User: The target is a chorismate mutase domain-containing protein from Haloarculaceae, possibly a single domain of it.

Target sequence: MERNHTKGVDVPPQTDDPTETDLEQVRASIADIDRQITELLETRTKLAKRAGELKLQSDDHDFVDEAQSDRVVERAREYAVDRDVDENVVSAAFRLFVHMGMTAEWRDRTARETTGDAPDRL

Starting minibinder: MSWLEELLREAERDFSEDPAAWAYARWSLGFLRDMVRDGFLTPRQARRLGRRFLRDHRRRFRAYLRARA

Computed backbone of the complex, before any changes:
């Protein structure tokens, strides 16, 4: 008879249903994924703000580039191809991420003007 | 749709003097329209989010204008 080394694993108080314990573990894994998604959204937002700065330097008068936004969403649909995710839901999520980035661009632009911390770009 | 037209009139009144502020408002309300069209929001949800957006955008835009005065 071999000993099972899993015997000493902590069992949370009031855990009397193995299915409920498994559900708690799945939820913990999802929460960790959500944290990683949030970190990626921060990185994406920083890049969106850098893109906004470059648009200002290039004498680009259009704050909104609808064609570029459409390309981002279309590319995201391609990421979903042959994956176990809904392409329309992925598309909608990336429309939201585009909006998040544009909001950050606007806030960064208006904060620079309101703080007097506008850099001399030369 | 009547909620979108109402909000766009408010946004034009408040932001049309600044092309970037107006373009951002148009895009943001258009995004809510698209979410309703595609079934991810109800019209009521979109109207609520749109009013919150306009309130926040107006506040930030007024602060931006004061700093440039």
């Amino acid at each position: 008879m071999e000993r099972n080394h899993t015997k000493g694993v902590d069992v949370p108080p009031q855990t009397d249903d193995p299915t409920e314990t498994d559900l708690e573990q799945v939820r913990a894994s999802i929460a960790d994924i959500d944290r990683q998604i949030t970190e990626l959204l921060e990185t994406r937002t920083k890049l969106a703000k850098r893109a906004g700065e470059l648009k200002l330097q290039s004498d680009d008068h259009d704050f909104v580039d609808e064609a570029q936004s459409d390309r981002v969403v279309e590319r995201a649909r391609e990421y979903a191809v042959d994956r176990d995710v809904d392409e329309n839901v992925v598309s909608a999520a990336f429309r939201l991420f585009v909006h998040m980035g544009m909001t950050a661009e606007w806030r960064d632009r208006t904060a620079r003007e309101t703080t007097g911390d506008a850099p001399d770009r030369l | 749709m009547s909620w979108l037209e109402e909000l766009l009139r408010e946004a034009e009144r408040d932001f049309s003097e600044d092309p970037a502020a107006w373009a951002y408002a148009r895009w943001s309300l258009g995004f809510l329209r698209d979410m309703v069209r595609d079934g991810f929001l109800t019209p009521r949800q979109a109207r609520r989010l749109g009013r919150r957006f306009l309130r926040d955008h107006r506040r930030r835009f007024r602060a931006y204008l004061r700093a440039r005065a």

All structures and binding effects discussed here are computational predictions, not measurements.

Tell me what the binder substitutions Tyr24His, Phe31Tyr and Met35Leu together do to affinity for the target.

Expert: They lower predicted affinity, and the mutant cannot be placed reliably. The original Tyr24 lies against the target's Phe63, Met102, Thr103 and Trp106 and hydrogen-bonds to Thr103. Phe31 rests on the target's Arg95 and Leu96, while Met35 grazes its Ala92. Added polarity may suit these largely greasy surfaces poorly, but no single substitution can be blamed. The starting design stays.

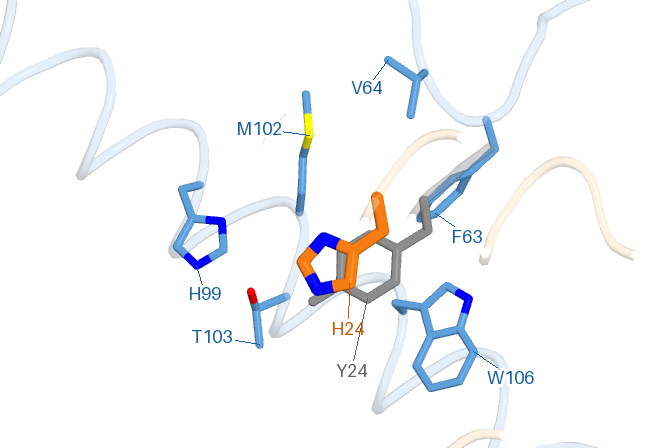
Tyr24His near the target's Phe63, Met102, Thr103 and Trp106, with the old side chain gray, the new one orange and target residues blue. The close-ups each come from a single predicted structure, whose polar contacts are dashed; only those that persist from model to model count as bonds in the text.

User: Does Trp27Phe make this a weaker binder?

Expert: Not weaker; it is predicted to be stronger, and becomes the best design so far. Both rings, on the binder's second helix, contact the target's Val64, Val98, His99 and Met102. Since the partners are unchanged, a better fit for the smaller ring is only an inference.

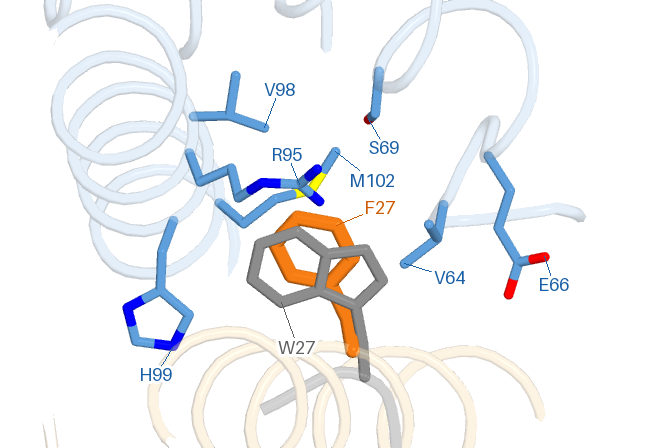
Trp27Phe among the target's Val64, Val98, His99 and Met102.

User: Say whether Ala23Lys hurts or helps binding.

Expert: It hurts predicted binding and is dropped. Ala23 sits against the target's Val64, whereas the lysine mutant finds no dependable placement. A long, charged side chain probably cannot fit so close to that hydrophobic residue.

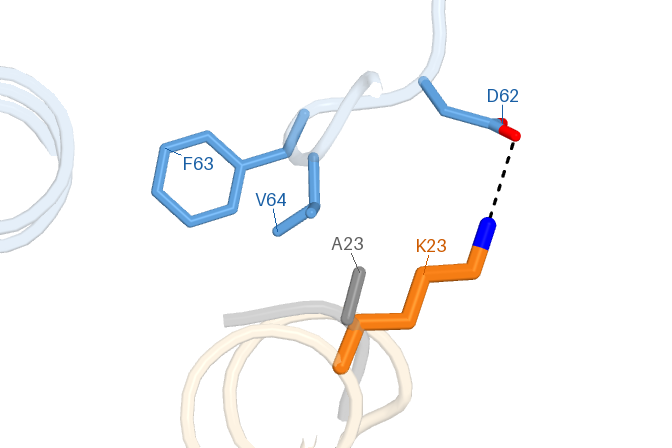
Ala23Lys beside the target's Asp62, Phe63 and Val64.

User: What do Tyr24Ala, Phe31Tyr and Phe40Leu do to affinity?

Expert: They lower it sharply in the predictions, leaving the binding mode uncertain, and are discarded. Alanine removes the ring that spanned the target's Phe63, Met102 and Trp106, tyrosine adds a hydroxyl near its Leu96, and leucine shrinks the loop residue covering its Val89 and Ala92. Lost hydrophobic contact is a plausible cause, though the effects cannot be separated.

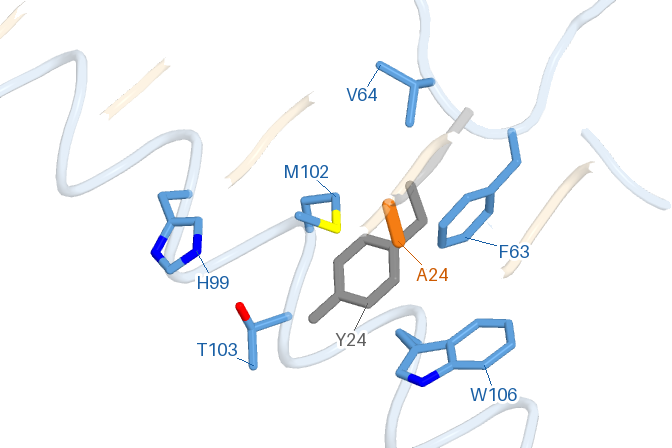
Tyr24Ala with the target's Phe63, Met102, Thr103 and Trp106.

User: Is the Ala63Met mutant a weaker binder?

Expert: Not weaker, just about equivalent in the predictions, so alanine stays. On the binder's third helix, Ala63 only brushes the target's Thr114. Methionine makes fuller contact, apparently to little benefit.

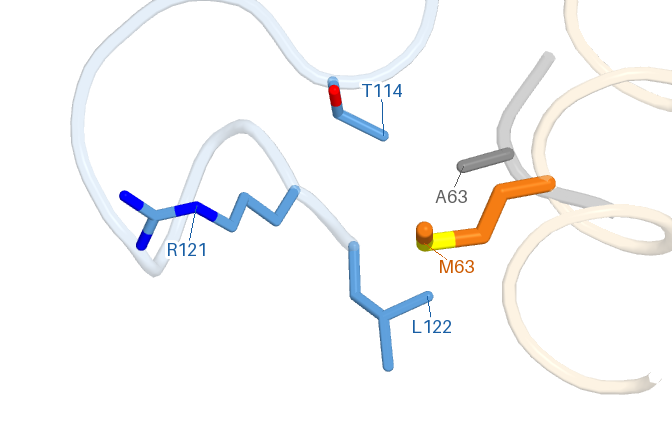
Ala63Met near the target's Thr114, Arg121 and Leu122.

User: Does Tyr24Phe hurt or help?

Expert: Neither, as modelled, and it is not adopted. Phenylalanine keeps the same target neighbors but gives up the hydrogen bond to Thr103, and the binder's Phe61 loses touch with the target's Trp106. This suggests that hydrophobic bulk matters more here than the hydroxyl.

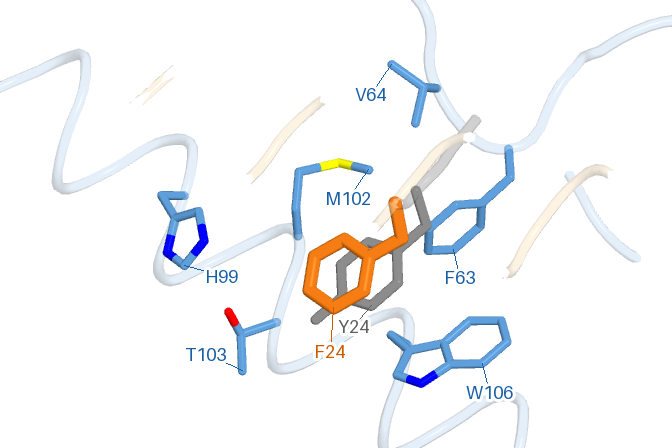
Tyr24Phe against the target's Phe63, Met102, Thr103 and Trp106.

User: Tell me what Ala23Ser does to affinity.

Expert: It leaves predicted affinity about unchanged, so Ala23 remains. Serine meets the target's Val64 just as alanine does. Taken with the lysine result, this implies that the spot tolerates some polarity if the side chain is small.

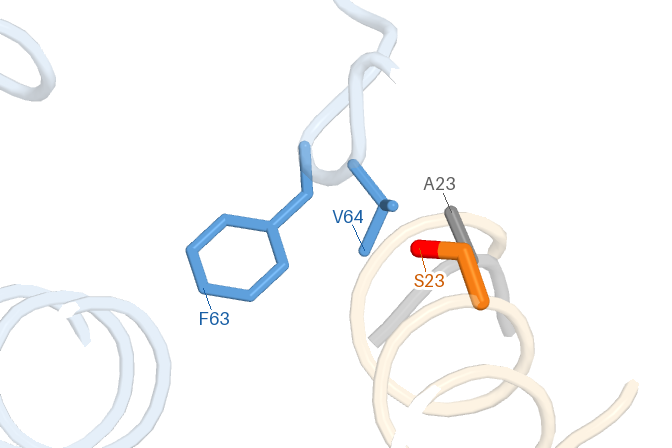
Ala23Ser next to the target's Phe63 and Val64.

User: Might Arg60Trp make this a weaker binder?

Expert: No, the prediction is stronger binding, and this is now the best design so far. The binder's Arg60 touched the target's Arg107 and Thr110, putting positive charges close together. Tryptophan lies against Trp106 and Arg107 and hydrogen-bonds to Thr110, so it probably both relieves repulsion and improves packing.

Neighbors adjust too. The binder's Tyr64 gains a hydrogen bond to the target's Glu113, while the binder's His57 loses one to Trp106 and its Tyr24 slips off the target's Phe63.

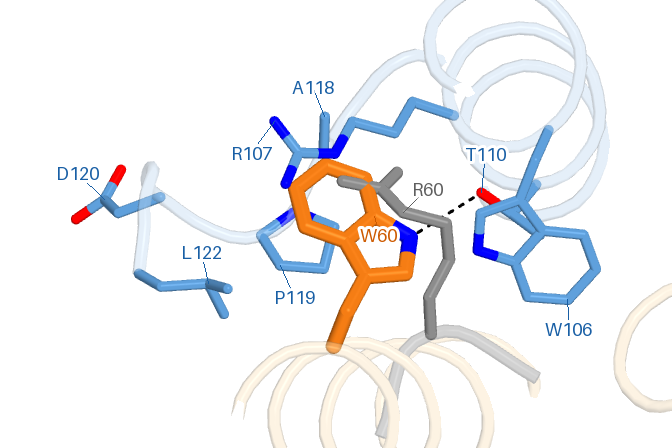
Arg60Trp beside the target's Trp106, Arg107 and Thr110.

User: Say whether Tyr24Leu, Phe31Leu and Phe53Tyr together hurt or help.

Expert: They help predicted binding, and all three carry forward. Leu24 contacts the target's Phe63, Met102 and Trp106 but forfeits the hydrogen bond to Thr103. Tyr53 now supplies that bond and also touches the target's His99, where Phe53 had no lasting contact. Leu31 keeps the target's Arg95, Leu96 and His99, and the binder's Met35 settles onto Leu96. The smaller residue at 24 may make room for Tyr53, but the credit belongs to the set.

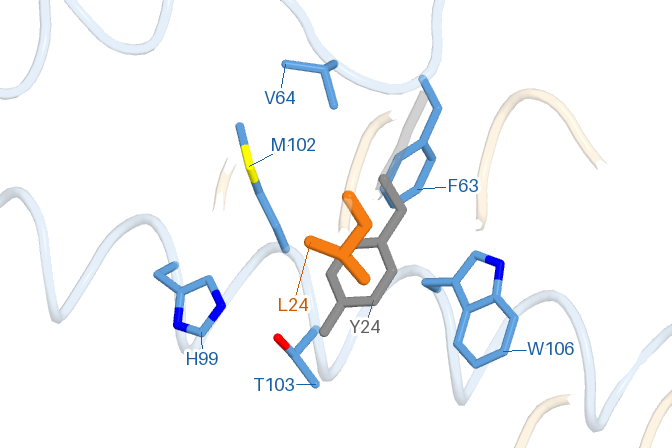
Tyr24Leu with the target's Phe63, Met102, Thr103 and Trp106.

User: What do Leu31Val and Arg68Asp do to affinity?

Expert: They greatly lower predicted affinity and are rejected. Valine only skims the target's Arg95, Leu96 and His99, and the binder's Tyr53 loses its hold on Thr103. Asp68 has no stable contact, though Arg68 merely grazed the target's Thr114. Valine's shorter reach is the likelier culprit, but it is not tested alone.

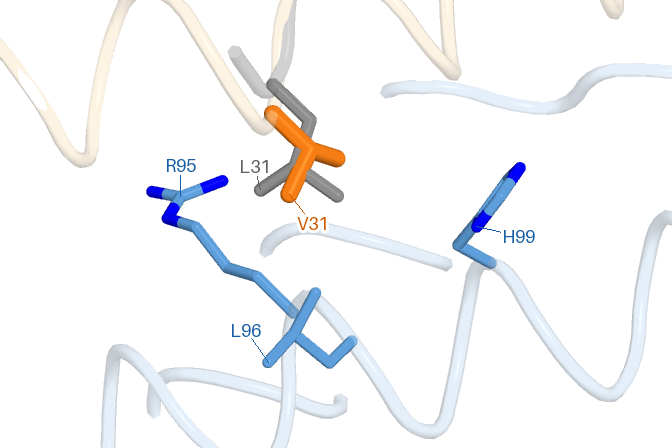
Leu31Val facing the target's Arg95, Leu96 and His99.

User: Would Phe27Asp, Leu31Trp and Phe61Met together give a weaker binder?

Expert: Yes, a far weaker one by prediction, with no trustworthy model of the complex, so none is kept. Aspartate puts a charge where Phe27 met the target's Val98, His99 and Met102, and burying charge is generally costly. Tryptophan may crowd the target's Leu96, and methionine removes a ring that touched its Trp106. Any of these could contribute.

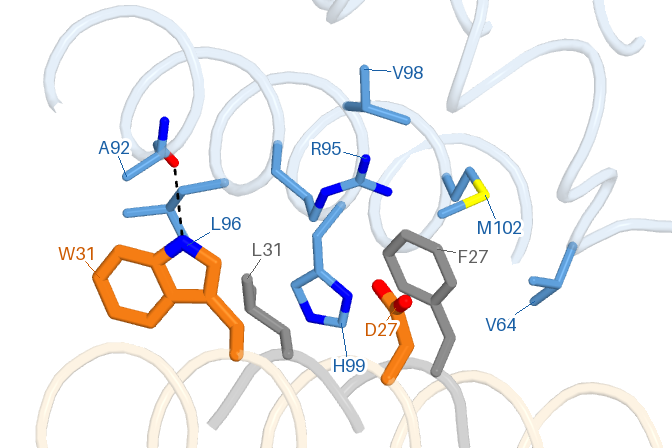
Leu31Trp and Phe27Asp near the target's Arg95, Leu96, Val98, His99 and Met102.

User: Does Met35Lys hurt or help?

Expert: It hurts predicted binding badly and is set aside. Met35 leans on the target's Leu96, while the lysine mutant has no convincing bound position. A positive charge probably suits this nonpolar spot poorly, especially with the target's Arg95 nearby.

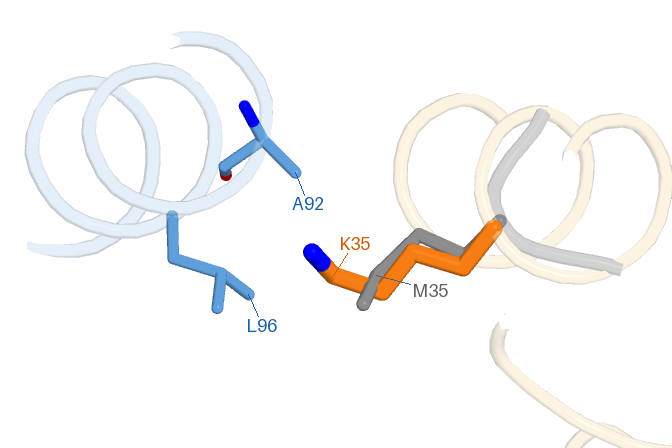
Met35Lys, laid onto the earlier design's pose, by the target's Ala92 and Leu96.

User: Tell me what Ala23Gly and Asp38Glu do to affinity.

Expert: They raise predicted affinity, giving a new best design so far. Asp38 had no consistent partner, but the longer glutamate forms a salt bridge with the target's Arg95. The binder's Arg37 also no longer sits close to that like charge. Glycine loosens contact with the target's Val64, so the improved charge pairing is the more plausible explanation, though neither substitution is isolated.

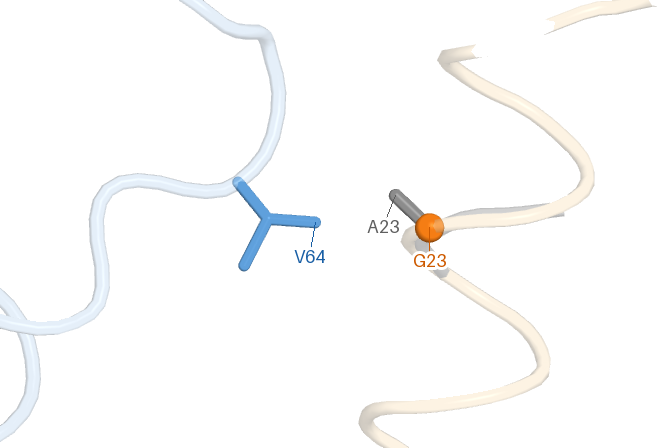
Ala23Gly beside the target's Val64.

User: Do Ala21Ile, Met35Ile and Trp60Asn make it a weaker binder?

Expert: Yes, it is predicted to be much weaker, and they are dropped. Ile21 and Ile35 retain their contacts with the target's Trp106 and Leu96, respectively. Asn60 still touches Trp106 and Arg107 but lacks the hydrogen bond to Thr110. The binder's Tyr53 also leaves Thr103, and its Leu24 leaves Phe63. Losing the broad tryptophan ring may matter, as may adding β-branched residues to a helix.

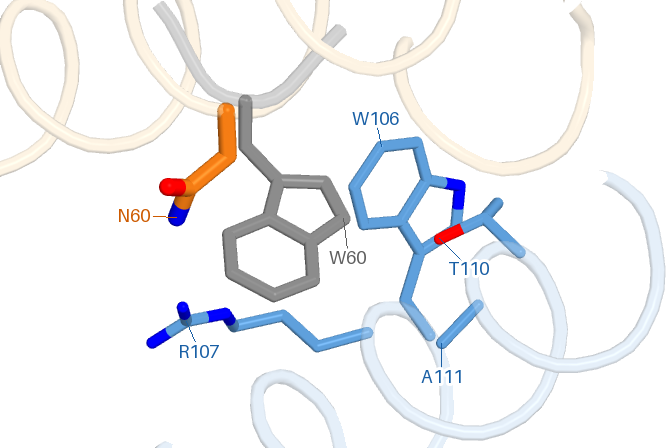
Trp60Asn near the target's Trp106, Arg107 and Thr110.

User: Say whether Tyr64Phe hurts or helps.

Expert: It hurts, according to the predictions, so Tyr64 stays. Phenylalanine still lies along the target's Thr110, Glu113 and Thr114 but cannot hydrogen-bond to Glu113. The hydroxyl seems to earn its place on this polar stretch, unlike the one at binder position 24.

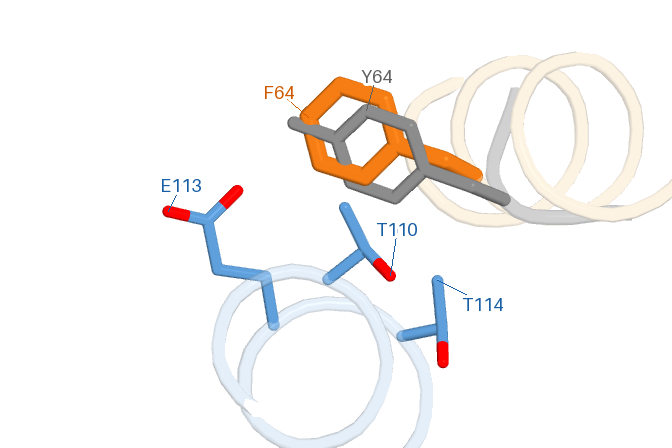
Tyr64Phe along the target's Thr110, Glu113 and Thr114.

User: What do Leu24Gln and Leu31Lys do to affinity?

Expert: They lower computed affinity steeply and are discarded. Leu24 covered the target's Phe63, Met102 and Trp106, and Leu31 its Arg95, Leu96 and His99. With both replaced, no reliable arrangement emerges. Presumably polar groups cannot stand in for that hydrophobic contact, and lysine may also repel Arg95.

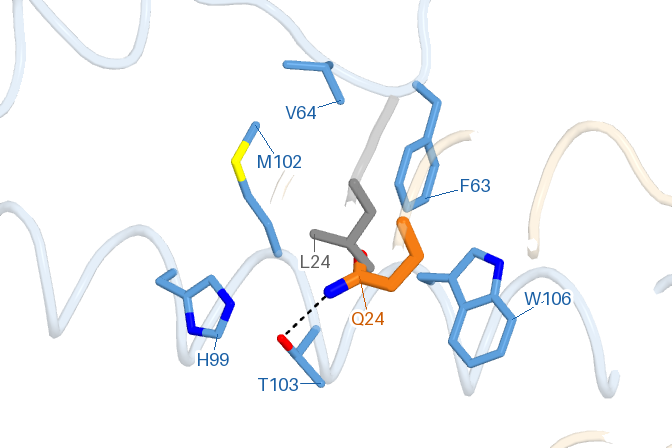
Leu24Gln among the target's Phe63, Met102 and Trp106.

User: Is Glu17Ser a weaker binder?

Expert: No, it is predicted to be roughly equivalent, and the best design so far stands. Neither residue at this binder loop position makes lasting contact with the target.

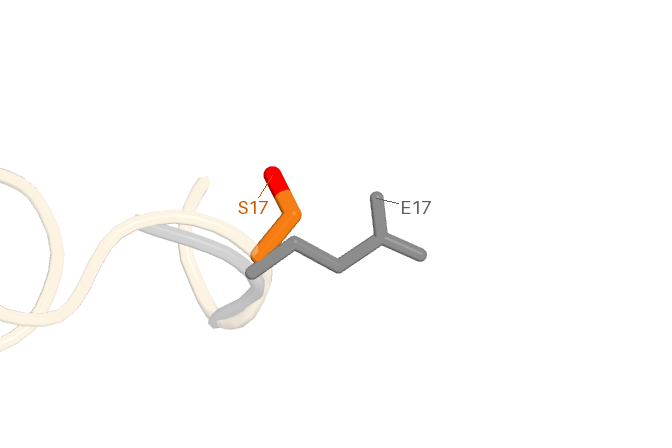
Glu17Ser, with no target residue close enough to be drawn.

User: Do Glu10Gln, Glu17Ser and Met35Leu together hurt or help?

Expert: They help predicted binding, and all three are kept. Position 10, in the binder's first helix, and position 17 make no steady target contact before or after. Leu35 lightly touches the target's Ala92, Arg95 and Leu96, where methionine pressed on Leu96. These contacts do not explain the gain. Glu17Ser alone changed little, which points to the other two substitutions or the combination.

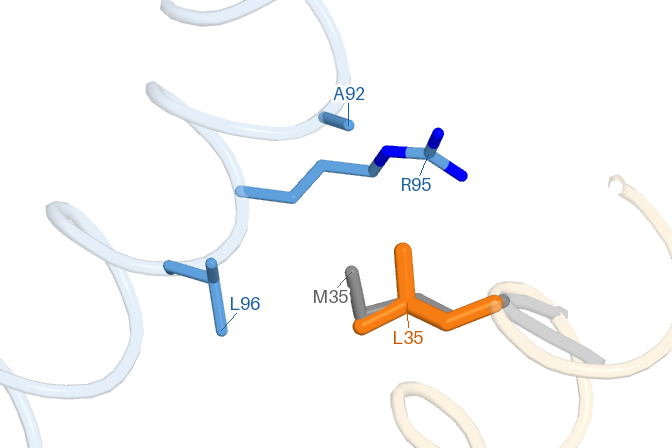
Met35Leu near the target's Ala92, Arg95 and Leu96.

User: Tell me what Ser28Ala does to affinity.

Expert: It lowers predicted affinity, so serine stays. Ser28 hydrogen-bonds to the target's His99, which alanine scarcely reaches. The binder's Leu31 also loses His99, its Leu24 loses Phe63, and its Tyr53 loses the bond to Thr103. The serine hydroxyl may therefore help hold the surrounding interface in place.

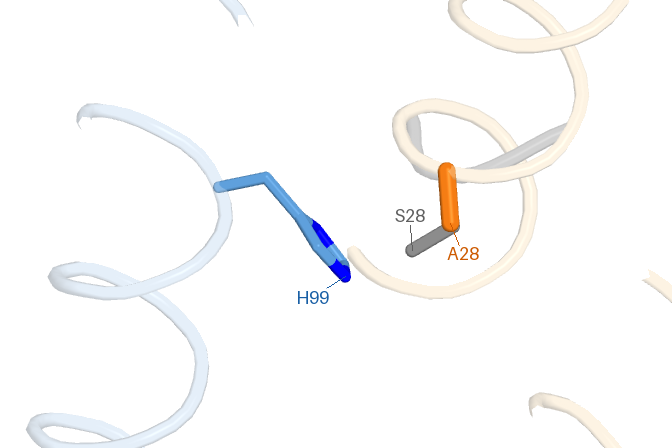
Ser28Ala beside the target's His99.

User: Which design is best overall?

Expert: The one combining Glu10Gln, Glu17Ser, Ala23Gly, Tyr24Leu, Trp27Phe, Phe31Leu, Met35Leu, Asp38Glu, Phe53Tyr and Arg60Trp. It is predicted to bind far better than the starting design, with a confidently modelled interface.

Its sequence is: MSWLEELLRQAERDFSSDPAAWGLARFSLGLLRDLVREGFLTPRQARRLGRRYLRDHRRWFRAYLRARA

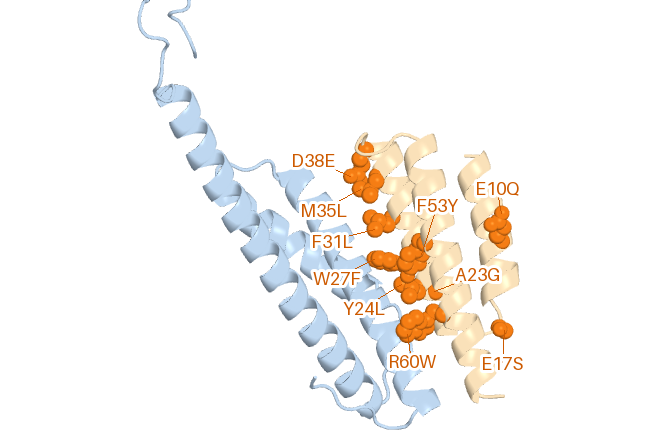
The whole final complex, with the target pale blue, the binder pale orange and the side chains that differ from the start as orange spheres.

User: What does this target want from a binder?

Expert: The predictions favor a hydrophobic center on the binder's second helix: Leu24 against the target's Phe63, Met102 and Trp106, Phe27 against its Val64, Val98, His99 and Met102, and Leu31 against its Arg95, Leu96 and His99. Binder position 23 does best small and position 35 nonpolar. The binder's Phe40 covers the target's Val89 and Ala92, and its Ala21, His57, Trp60 and Phe61 surround the target's Trp106.

They also favor well-placed polar groups, pairing binder with target as Ser28 to His99, Glu38 to Arg95, Tyr53 to Thr103, Trp60 to Thr110 and Tyr64 to Glu113. Single substitutions support Ser28, Trp60 and Tyr64, while Glu38 and Tyr53 appear only in combinations.

They disfavor lysine at binder positions 23 and 35, positive charge facing the target's Arg107, and loss of the hydroxyls at binder positions 28 and 64. Judging from combined mutants, strongly polar or undersized side chains at binder positions 24, 27 and 31 are also best avoided.